# Mutational analysis of a minibinder against a GIY-YIG domain-containing protein

The target was a GIY-YIG domain-containing protein from Flavobacteriales.

Target sequence: MDDYLVEFDDYKEFTVGEFIEILRRKKGRHLNDLKVKDLTYFNNQLITPGHGVYIFKEDDAIILVGKARNVSFTERIAKHLDIRPDAWFNRLMYVKSRQILGDNFKTTLDKTESFKEASLYAFEHYSLILINMENAKQIDQFESILRGTANPLNKYKTKTYSKNLVLKEI

Starting binder sequence: HLSSEEFLDRVIEEAKDPHPARQLYLRLIVADRFKDGTDPEVREMLDEVLDDPDATVEEFMERLREFKDLVVRKE

Predicted structure:
């Protein structure tokens, strides 16, 4: 079984807490090793990749949680790798740039170099896990649950969830 | 919105940057832009452009130019 693909329904009897620990221990696909075919299907396969929840990890730490509901994993992950200053707000490079710049984030007007630095860091240290899911409501809810329980950089300030919730109940 | 030719011209120019995030990003957005096409010749060349682990930046750019010429001819 591939070390970055997870089928959500295989874990339906697990609690959120148990599943988070499984995700923390999975190697994932290191970004330096990530190929287009890891996110799409080519040759005698569907060209449209799946949907679900994805995470970026550094070692055992869950760094960012996102979802591919209305668009594919391919499109959503590509947007996270965009280093342009005017790209959308919550992409991985923006969130990592905020961490890199720290107190200087608000006063740094041109963030292009910090986005390039963020992407180099991500390619050296981050891995990707894709959690395949079919149901749009499930995708929305599970992404929210992970953001509220796994402590990623894009966590909610106040919204929380129980780690004792069983995945089949989502 | 950009035509296929305009889109691919921009990708080719951006491909000059060897940064690994840029290289992967460009492959992903090309894959996404052309994901729904059904022409078998276009599909085959798209696979060749996107799934070559040994391609240099220069080889990738040349394959993108060939892909662009094919797509423009078919459209």

All structures and binding outcomes described here were predicted by computation, and none was measured.

## Trial 1: Tyr25Arg/Leu50Val

Tyr25, in the binder's second helix, lay against target Ala78, Leu81 and Asp82, hydrogen bonding to the last. Leu50, in the third helix, only grazed target Val36. The Tyr25Arg/Leu50Val variant was predicted to bind more strongly than the starting design and became the incumbent.

Arg25 kept the tyrosine's packing partners and formed a salt bridge with Asp82, which plausibly outweighed the nearby positive charge of target Arg84. Val50 settled against Val36. Binder Ala21 and Leu28 also reached target Leu81 and Ile77, respectively, and binder Asp51 hydrogen bonded to the backbone of target Lys37. This trial alone could not separate the two mutations.

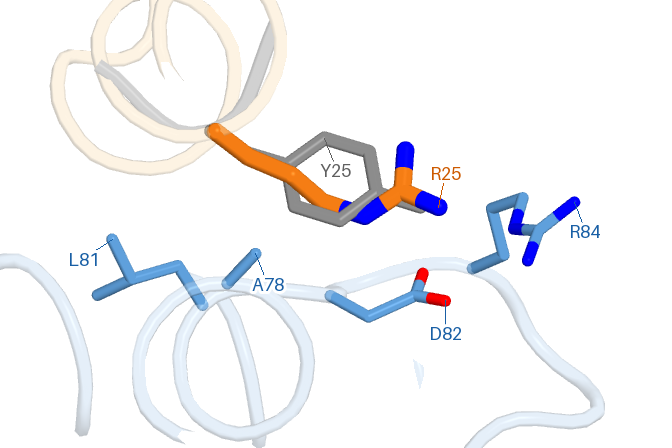
Tyr25Arg, with the old side chain in gray, the new one in orange, and target Ala78, Leu81, Asp82 and Arg84 in blue. Each close-up shows one of several predicted models, with close polar atoms joined by dashes; the text counts only contacts that most of the models share.

## Trial 2: Arg25Met

Binder Arg25, now paired with target Asp82, was replaced by methionine. The modelled complex was less tight than the incumbent's.

Met25 still covered target Ala78, Leu81 and Asp82 but could form no salt bridge, and binder Ala21 lost contact with Leu81. A long, flexible side chain apparently could not make up for the missing charge.

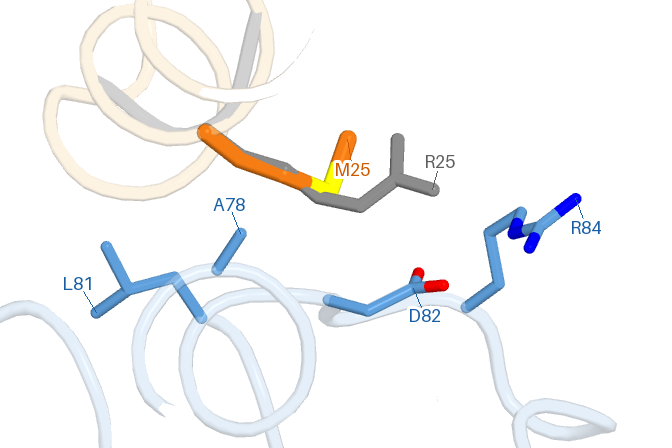
Arg25Met beside target Ala78, Leu81, Asp82 and Arg84.

## Trial 3: Pro20Ile/Arg25Tyr

The binder was altered by Pro20Ile/Arg25Tyr, replacing both the proline that opened the second helix against target Leu120 and Phe123 and the arginine that bridged to target Asp82. Its predicted grip loosened.

Ile20 retained only Phe123, and Tyr25 offered Asp82 a hydrogen bond in place of the salt bridge. The contacts from binder Ala21 to target Leu81 and from binder Leu28 to target Ile77 disappeared. The result was consistent with a preference for arginine at position 25, although losing the proline may have contributed.

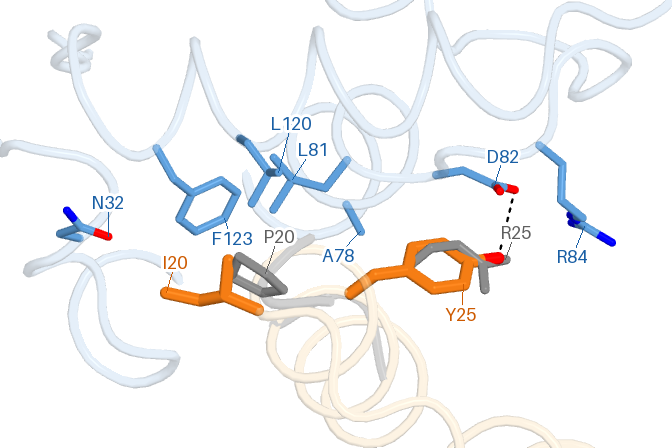
Pro20Ile/Arg25Tyr with target residues including Ala78, Leu81, Asp82, Leu120 and Phe123.

## Trial 4: Leu24Val

Leu24, in the binder's second helix, rested on a hydrophobic patch formed by target Leu34, Leu81 and Phe123. Introducing Leu24Val lowered the computed affinity.

Valine kept Leu81 and Phe123 but no longer met Leu34. One carbon shorter than leucine, it probably could not span the patch.

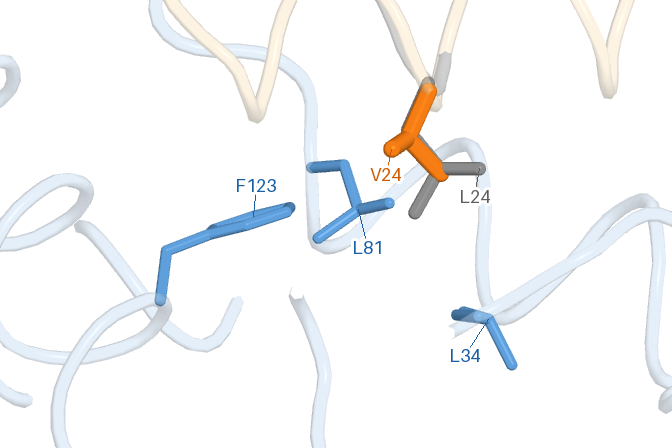
Leu24Val with target Leu34, Leu81 and Phe123.

## Trial 5: His19Arg/Asp51Trp

His19, in the loop before the binder's second helix, touched target Ile83, Lys116, Ser119 and Leu120, while Asp51, in the third helix, lay against target Lys37 and bonded to its backbone. The His19Arg/Asp51Trp variant was expected to bind far more weakly than the incumbent.

It could not be placed reliably on the target, so no new contacts could be read. Arginine may have been repelled by Lys116, and tryptophan may have disturbed the bond to Lys37, but neither effect was isolated.

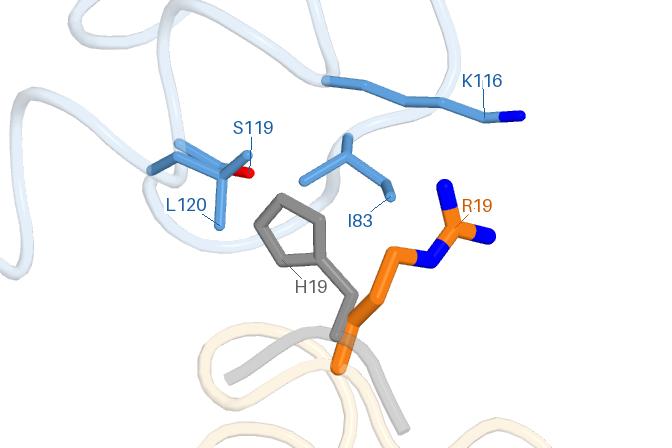
His19Arg with target Ile83, Lys116, Ser119 and Leu120.

## Trial 6: Arg25Lys/Leu28Ser

Arg25Lys/Leu28Ser changed the binder's salt-bridging arginine together with Leu28, which sat a helical turn away among target Val36, Leu39, Thr74, Ile77 and Ala78. The complex was predicted to be much less tight than the incumbent's.

No dependable binding arrangement emerged. Since lysine preserves the positive charge, the likelier cause was placing a small, polar serine in a largely hydrophobic pocket, though a cost from lysine could not be excluded.

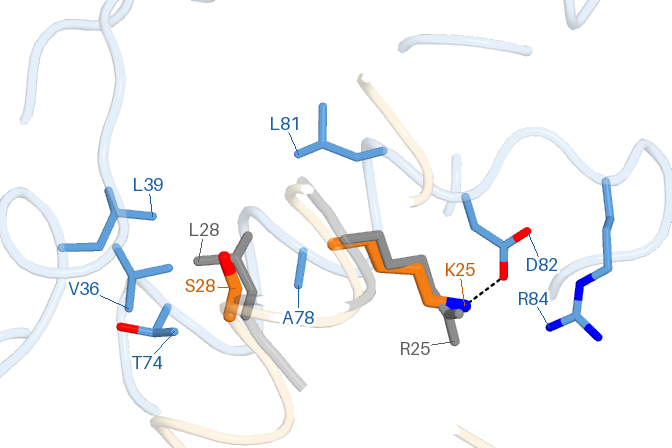
Arg25Lys/Leu28Ser with target Val36, Leu39, Thr74, Ala78, Leu81, Asp82 and Arg84.

## Trial 7: Arg22Met/Ala31Arg

The binder's second helix was altered by Arg22Met/Ala31Arg at two peripheral sites: Arg22 had only brushed target Leu81, Ile83 and Arg84, and Ala31 had scarcely reached target Val36. The predicted grip stayed about the same, and the incumbent was retained.

Met22 leaned on Ile83, Arg31 met target Val36 and Thr40, and binder Glu14 formed a salt bridge with Arg84. Binder Asp51, however, lost its bond to the backbone of target Lys37. The gains may have been offset by this loss, or may have been worth little at the rim.

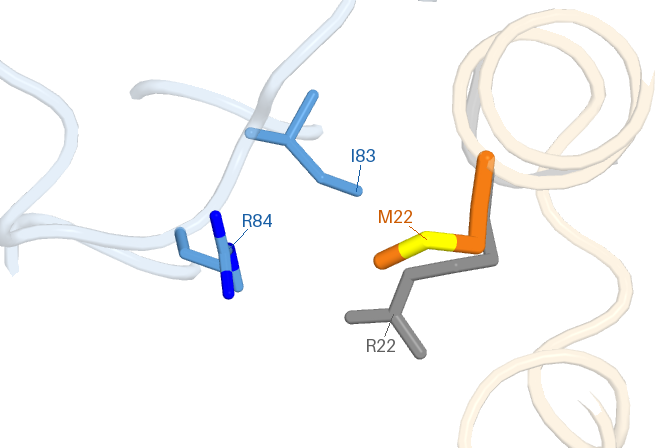
Arg22Met beside target Ile83 and Arg84.

## Trial 8: Ala21Gly/Arg22Leu

Binder Ala21 was tucked against target Leu81 and Phe123, next to the marginally engaged Arg22. Introduced together, Ala21Gly/Arg22Leu compromised the modelled affinity.

Gly21 hardly reached either partner, and Leu22 found no stable contact. Binder His19 lost target Ile83, and binder Arg25 traded its packing on target Ala78 for a hydrogen bond to that residue's backbone. Glycine removes a methyl group and tends to destabilize helices, which could explain the decline, but leucine's share remained unknown.

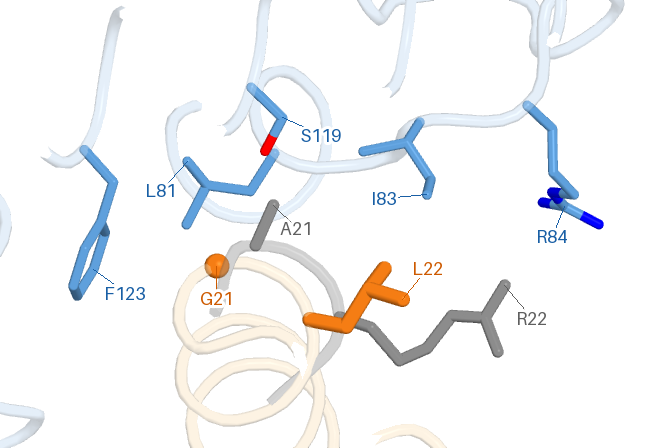
Ala21Gly/Arg22Leu with target Leu81, Ile83, Arg84, Ser119 and Phe123.

## Trial 9: Leu28Val

Binder Leu28, in the pocket lined by target Val36, Leu39, Thr74, Ile77 and Ala78, was shortened to valine. The variant was predicted to show weaker binding than the incumbent.

Val28 fell short of Leu39 and Ile77. Binder Ala21 also lost target Leu81, and binder Asp51 its bond to target Lys37. The pocket seemed to require leucine's reach as well as its hydrophobicity.

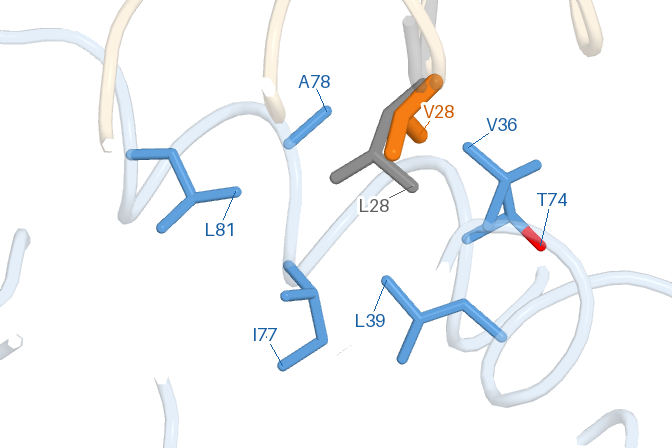
Leu28Val among target Val36, Leu39, Thr74, Ile77, Ala78 and Leu81.

## Trial 10: His19Phe

Phenylalanine replaced binder His19, the loop residue touching target Ile83, Lys116, Ser119 and Leu120. The modelled complex was tighter than the incumbent's, and His19Phe was carried forward.

Phe19 kept Ile83, Lys116 and Leu120 but not Ser119, and binder Pro20 lost Leu120. The benefit therefore probably lay in the character of the contacts, with a nonpolar ring better suited than histidine to two aliphatic side chains and the hydrocarbon stem of a lysine.

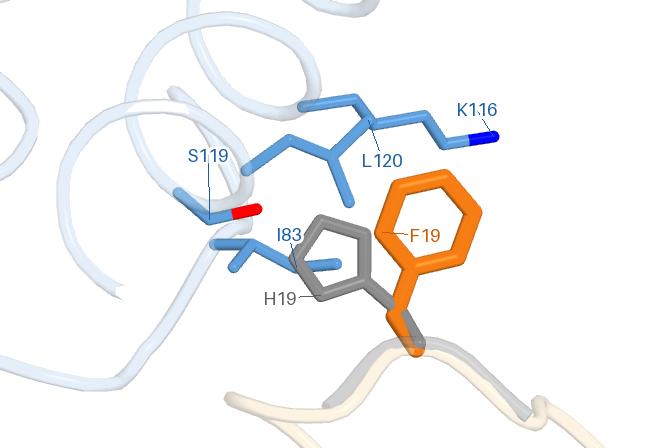
His19Phe with target Ile83, Lys116, Ser119 and Leu120.

## Trial 11: Arg22Thr

The binder was altered by Arg22Thr, removing the arginine that skimmed target Leu81, Ile83 and Arg84. Its predicted grip tightened, and this variant became the incumbent.

Thr22 made only glancing contact with Leu81 and Ile83, so packing did not explain the gain. Relief of repulsion from Arg84 was one possibility. Methionine and leucine had removed the same charge without a net benefit, but each had come with a second mutation that could have masked one.

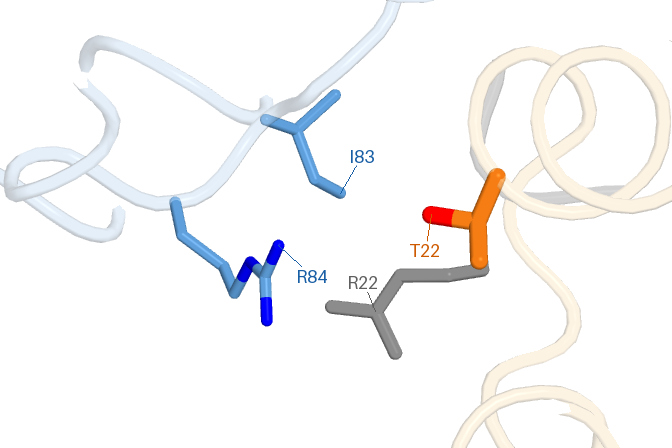
Arg22Thr beside target Ile83 and Arg84.

## Trial 12: Asp32Glu/Pro53Thr

Asp32, in the binder's second helix, sat near the like charge of target Glu75, and Pro53, in a binder loop, rested on target Lys35. Introducing Asp32Glu/Pro53Thr improved the computed affinity, and both mutations were kept.

The longer Glu32 hydrogen bonded to target Ser72 and lay against Glu75, although the two negative charges remained close. Thr53 preserved the contact with Lys35 and added a hydrogen bond to it. Either new bond, or both, could have accounted for the improvement.

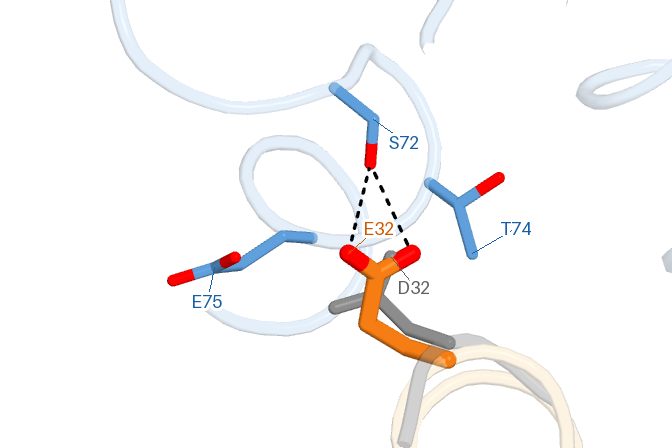
Asp32Glu with target Ser72, Thr74 and Glu75.

## Trial 13: Val50Leu

Binder Val50, which lay against target Val36, was returned to leucine. The variant was expected to bind on par with the incumbent, and valine stayed.

Leu50 also contacted Val36, so the site appeared to accept either aliphatic residue. This pointed to Tyr25Arg as the main contributor in the first trial, although the surrounding sequence had since changed.

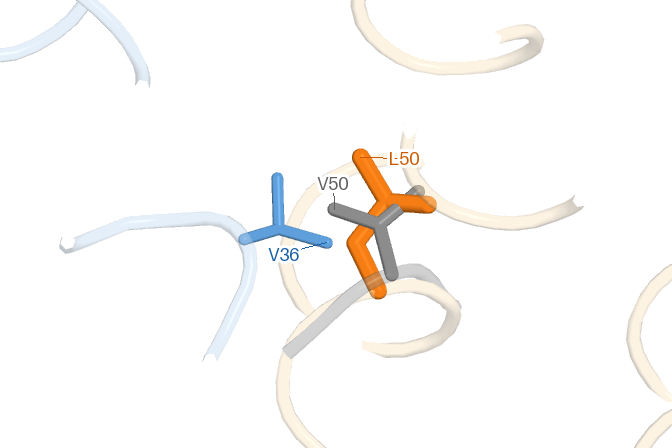
Val50Leu beside target Val36.

## Trial 14: Leu24Ser/Asp51Trp

Leu24Ser/Asp51Trp replaced the binder leucine spanning target Leu34, Leu81 and Phe123, along with an aspartate that by now only grazed target Val36 and Lys37. The complex was predicted to hold less tightly than the incumbent's.

Ser24 retained Phe123 alone, while Trp51 lay against Lys37. Lost hydrophobic packing at position 24 was the probable cause, in keeping with Leu24Val, though tryptophan's effect was not isolated. That a complex could still be modelled with Trp51 hinted that His19Arg had been the more disruptive mutation in trial 5.

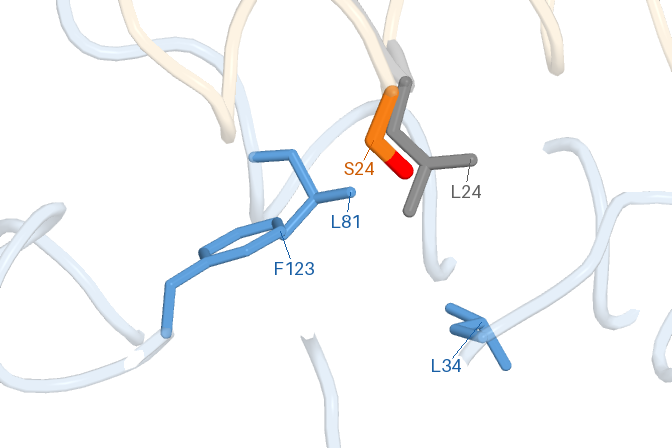
Leu24Ser with target Leu34, Leu81 and Phe123.

## Trial 15: Leu28Pro

The binder was altered by Leu28Pro, at the residue seated among target Val36, Leu39, Thr74, Ile77 and Ala78. Its predicted grip loosened drastically.

The binder's position on the target became uncertain. Proline lacks both leucine's reach and the backbone amide hydrogen needed within a helix, so it probably vacated the pocket and distorted the main binding helix at once.

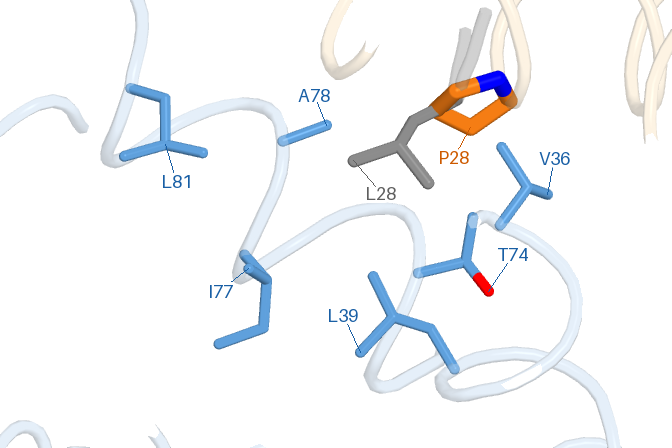
Leu28Pro with target Val36, Leu39, Thr74, Ile77, Ala78 and Leu81.

## Trial 16: Leu24Tyr

Binder Leu24, on the patch of target Leu34, Leu81 and Phe123, was enlarged to tyrosine. The mutation severely compromised the modelled affinity.

Tyr24 kept those partners, reached target Lys35 and hydrogen bonded to its backbone. Binder Pro20 regained target Leu120 and binder Asp51 its bond to target Lys37, whereas binder Thr53 lost its packing against Lys35. These contacts did not explain so large a decline; the bulky ring may have crowded a site better shaped for leucine.

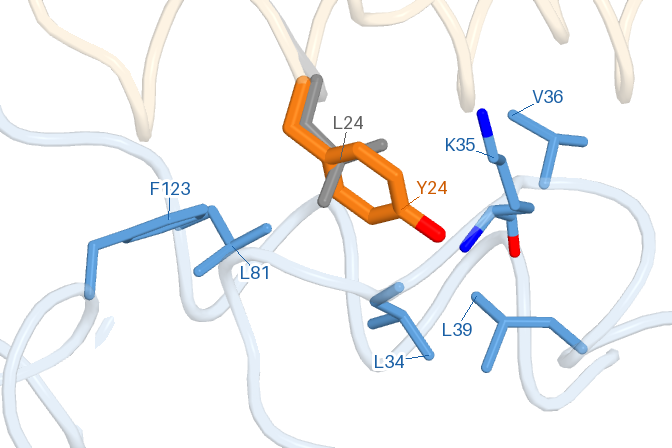
Leu24Tyr with target Leu34, Lys35, Val36, Leu39, Leu81 and Phe123.

## The final design: His19Phe/Arg22Thr/Tyr25Arg/Asp32Glu/Leu50Val/Pro53Thr

The incumbent from trial 12 ranked best overall. It was predicted to bind far more strongly than the starting design, and its interface was modelled with confidence.

Final binder sequence: HLSSEEFLDRVIEEAKDPFPATQLRLRLIVAERFKDGTDPEVREMLDEVVDDTDATVEEFMERLREFKDLVVRKE

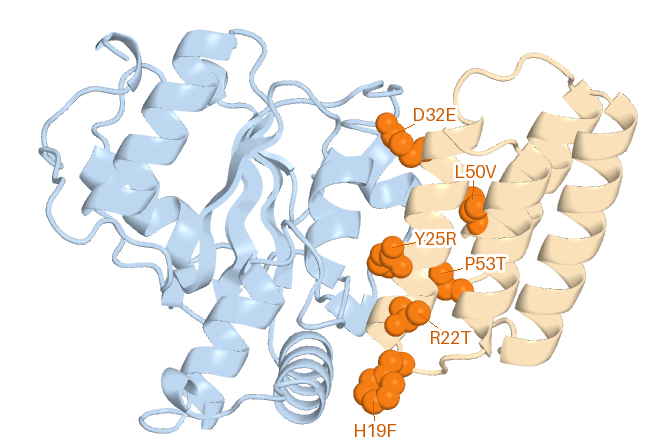
The whole final complex, with the target in pale blue, the binder in pale orange, and side chains that differ from the start as orange spheres.

## What the target favored in a binder

The predictions favored an interface carried by the binder's second helix. At its centre were two leucines, Leu24 across target Leu34, Leu81 and Phe123, and Leu28 among target Val36, Leu39, Thr74, Ile77 and Ala78. Beside them, arginine at position 25 combined packing with a salt bridge to target Asp82. Binder Pro20 and Ala21 added small nonpolar contacts with target Phe123 and appeared worth keeping, though neither was changed alone.

Around this core, the predictions favored phenylalanine at binder position 19, against target Ile83, Lys116 and Leu120, and threonine over arginine at position 22. Binder Glu32 and Thr53 were favored as a pair, hydrogen bonding to target Ser72 and Lys35, respectively. Position 50 accepted valine or leucine against target Val36.

The changes to avoid were shortening either central leucine, enlarging position 24 to tyrosine, placing proline at 28 and removing the charge at 25. On the weaker evidence of paired mutations, the predictions also disfavored serine at 24 or 28, glycine at 21 and arginine at 19. Side chains whose size and chemistry matched the local surface appeared to matter more to predicted affinity than additional contacts did.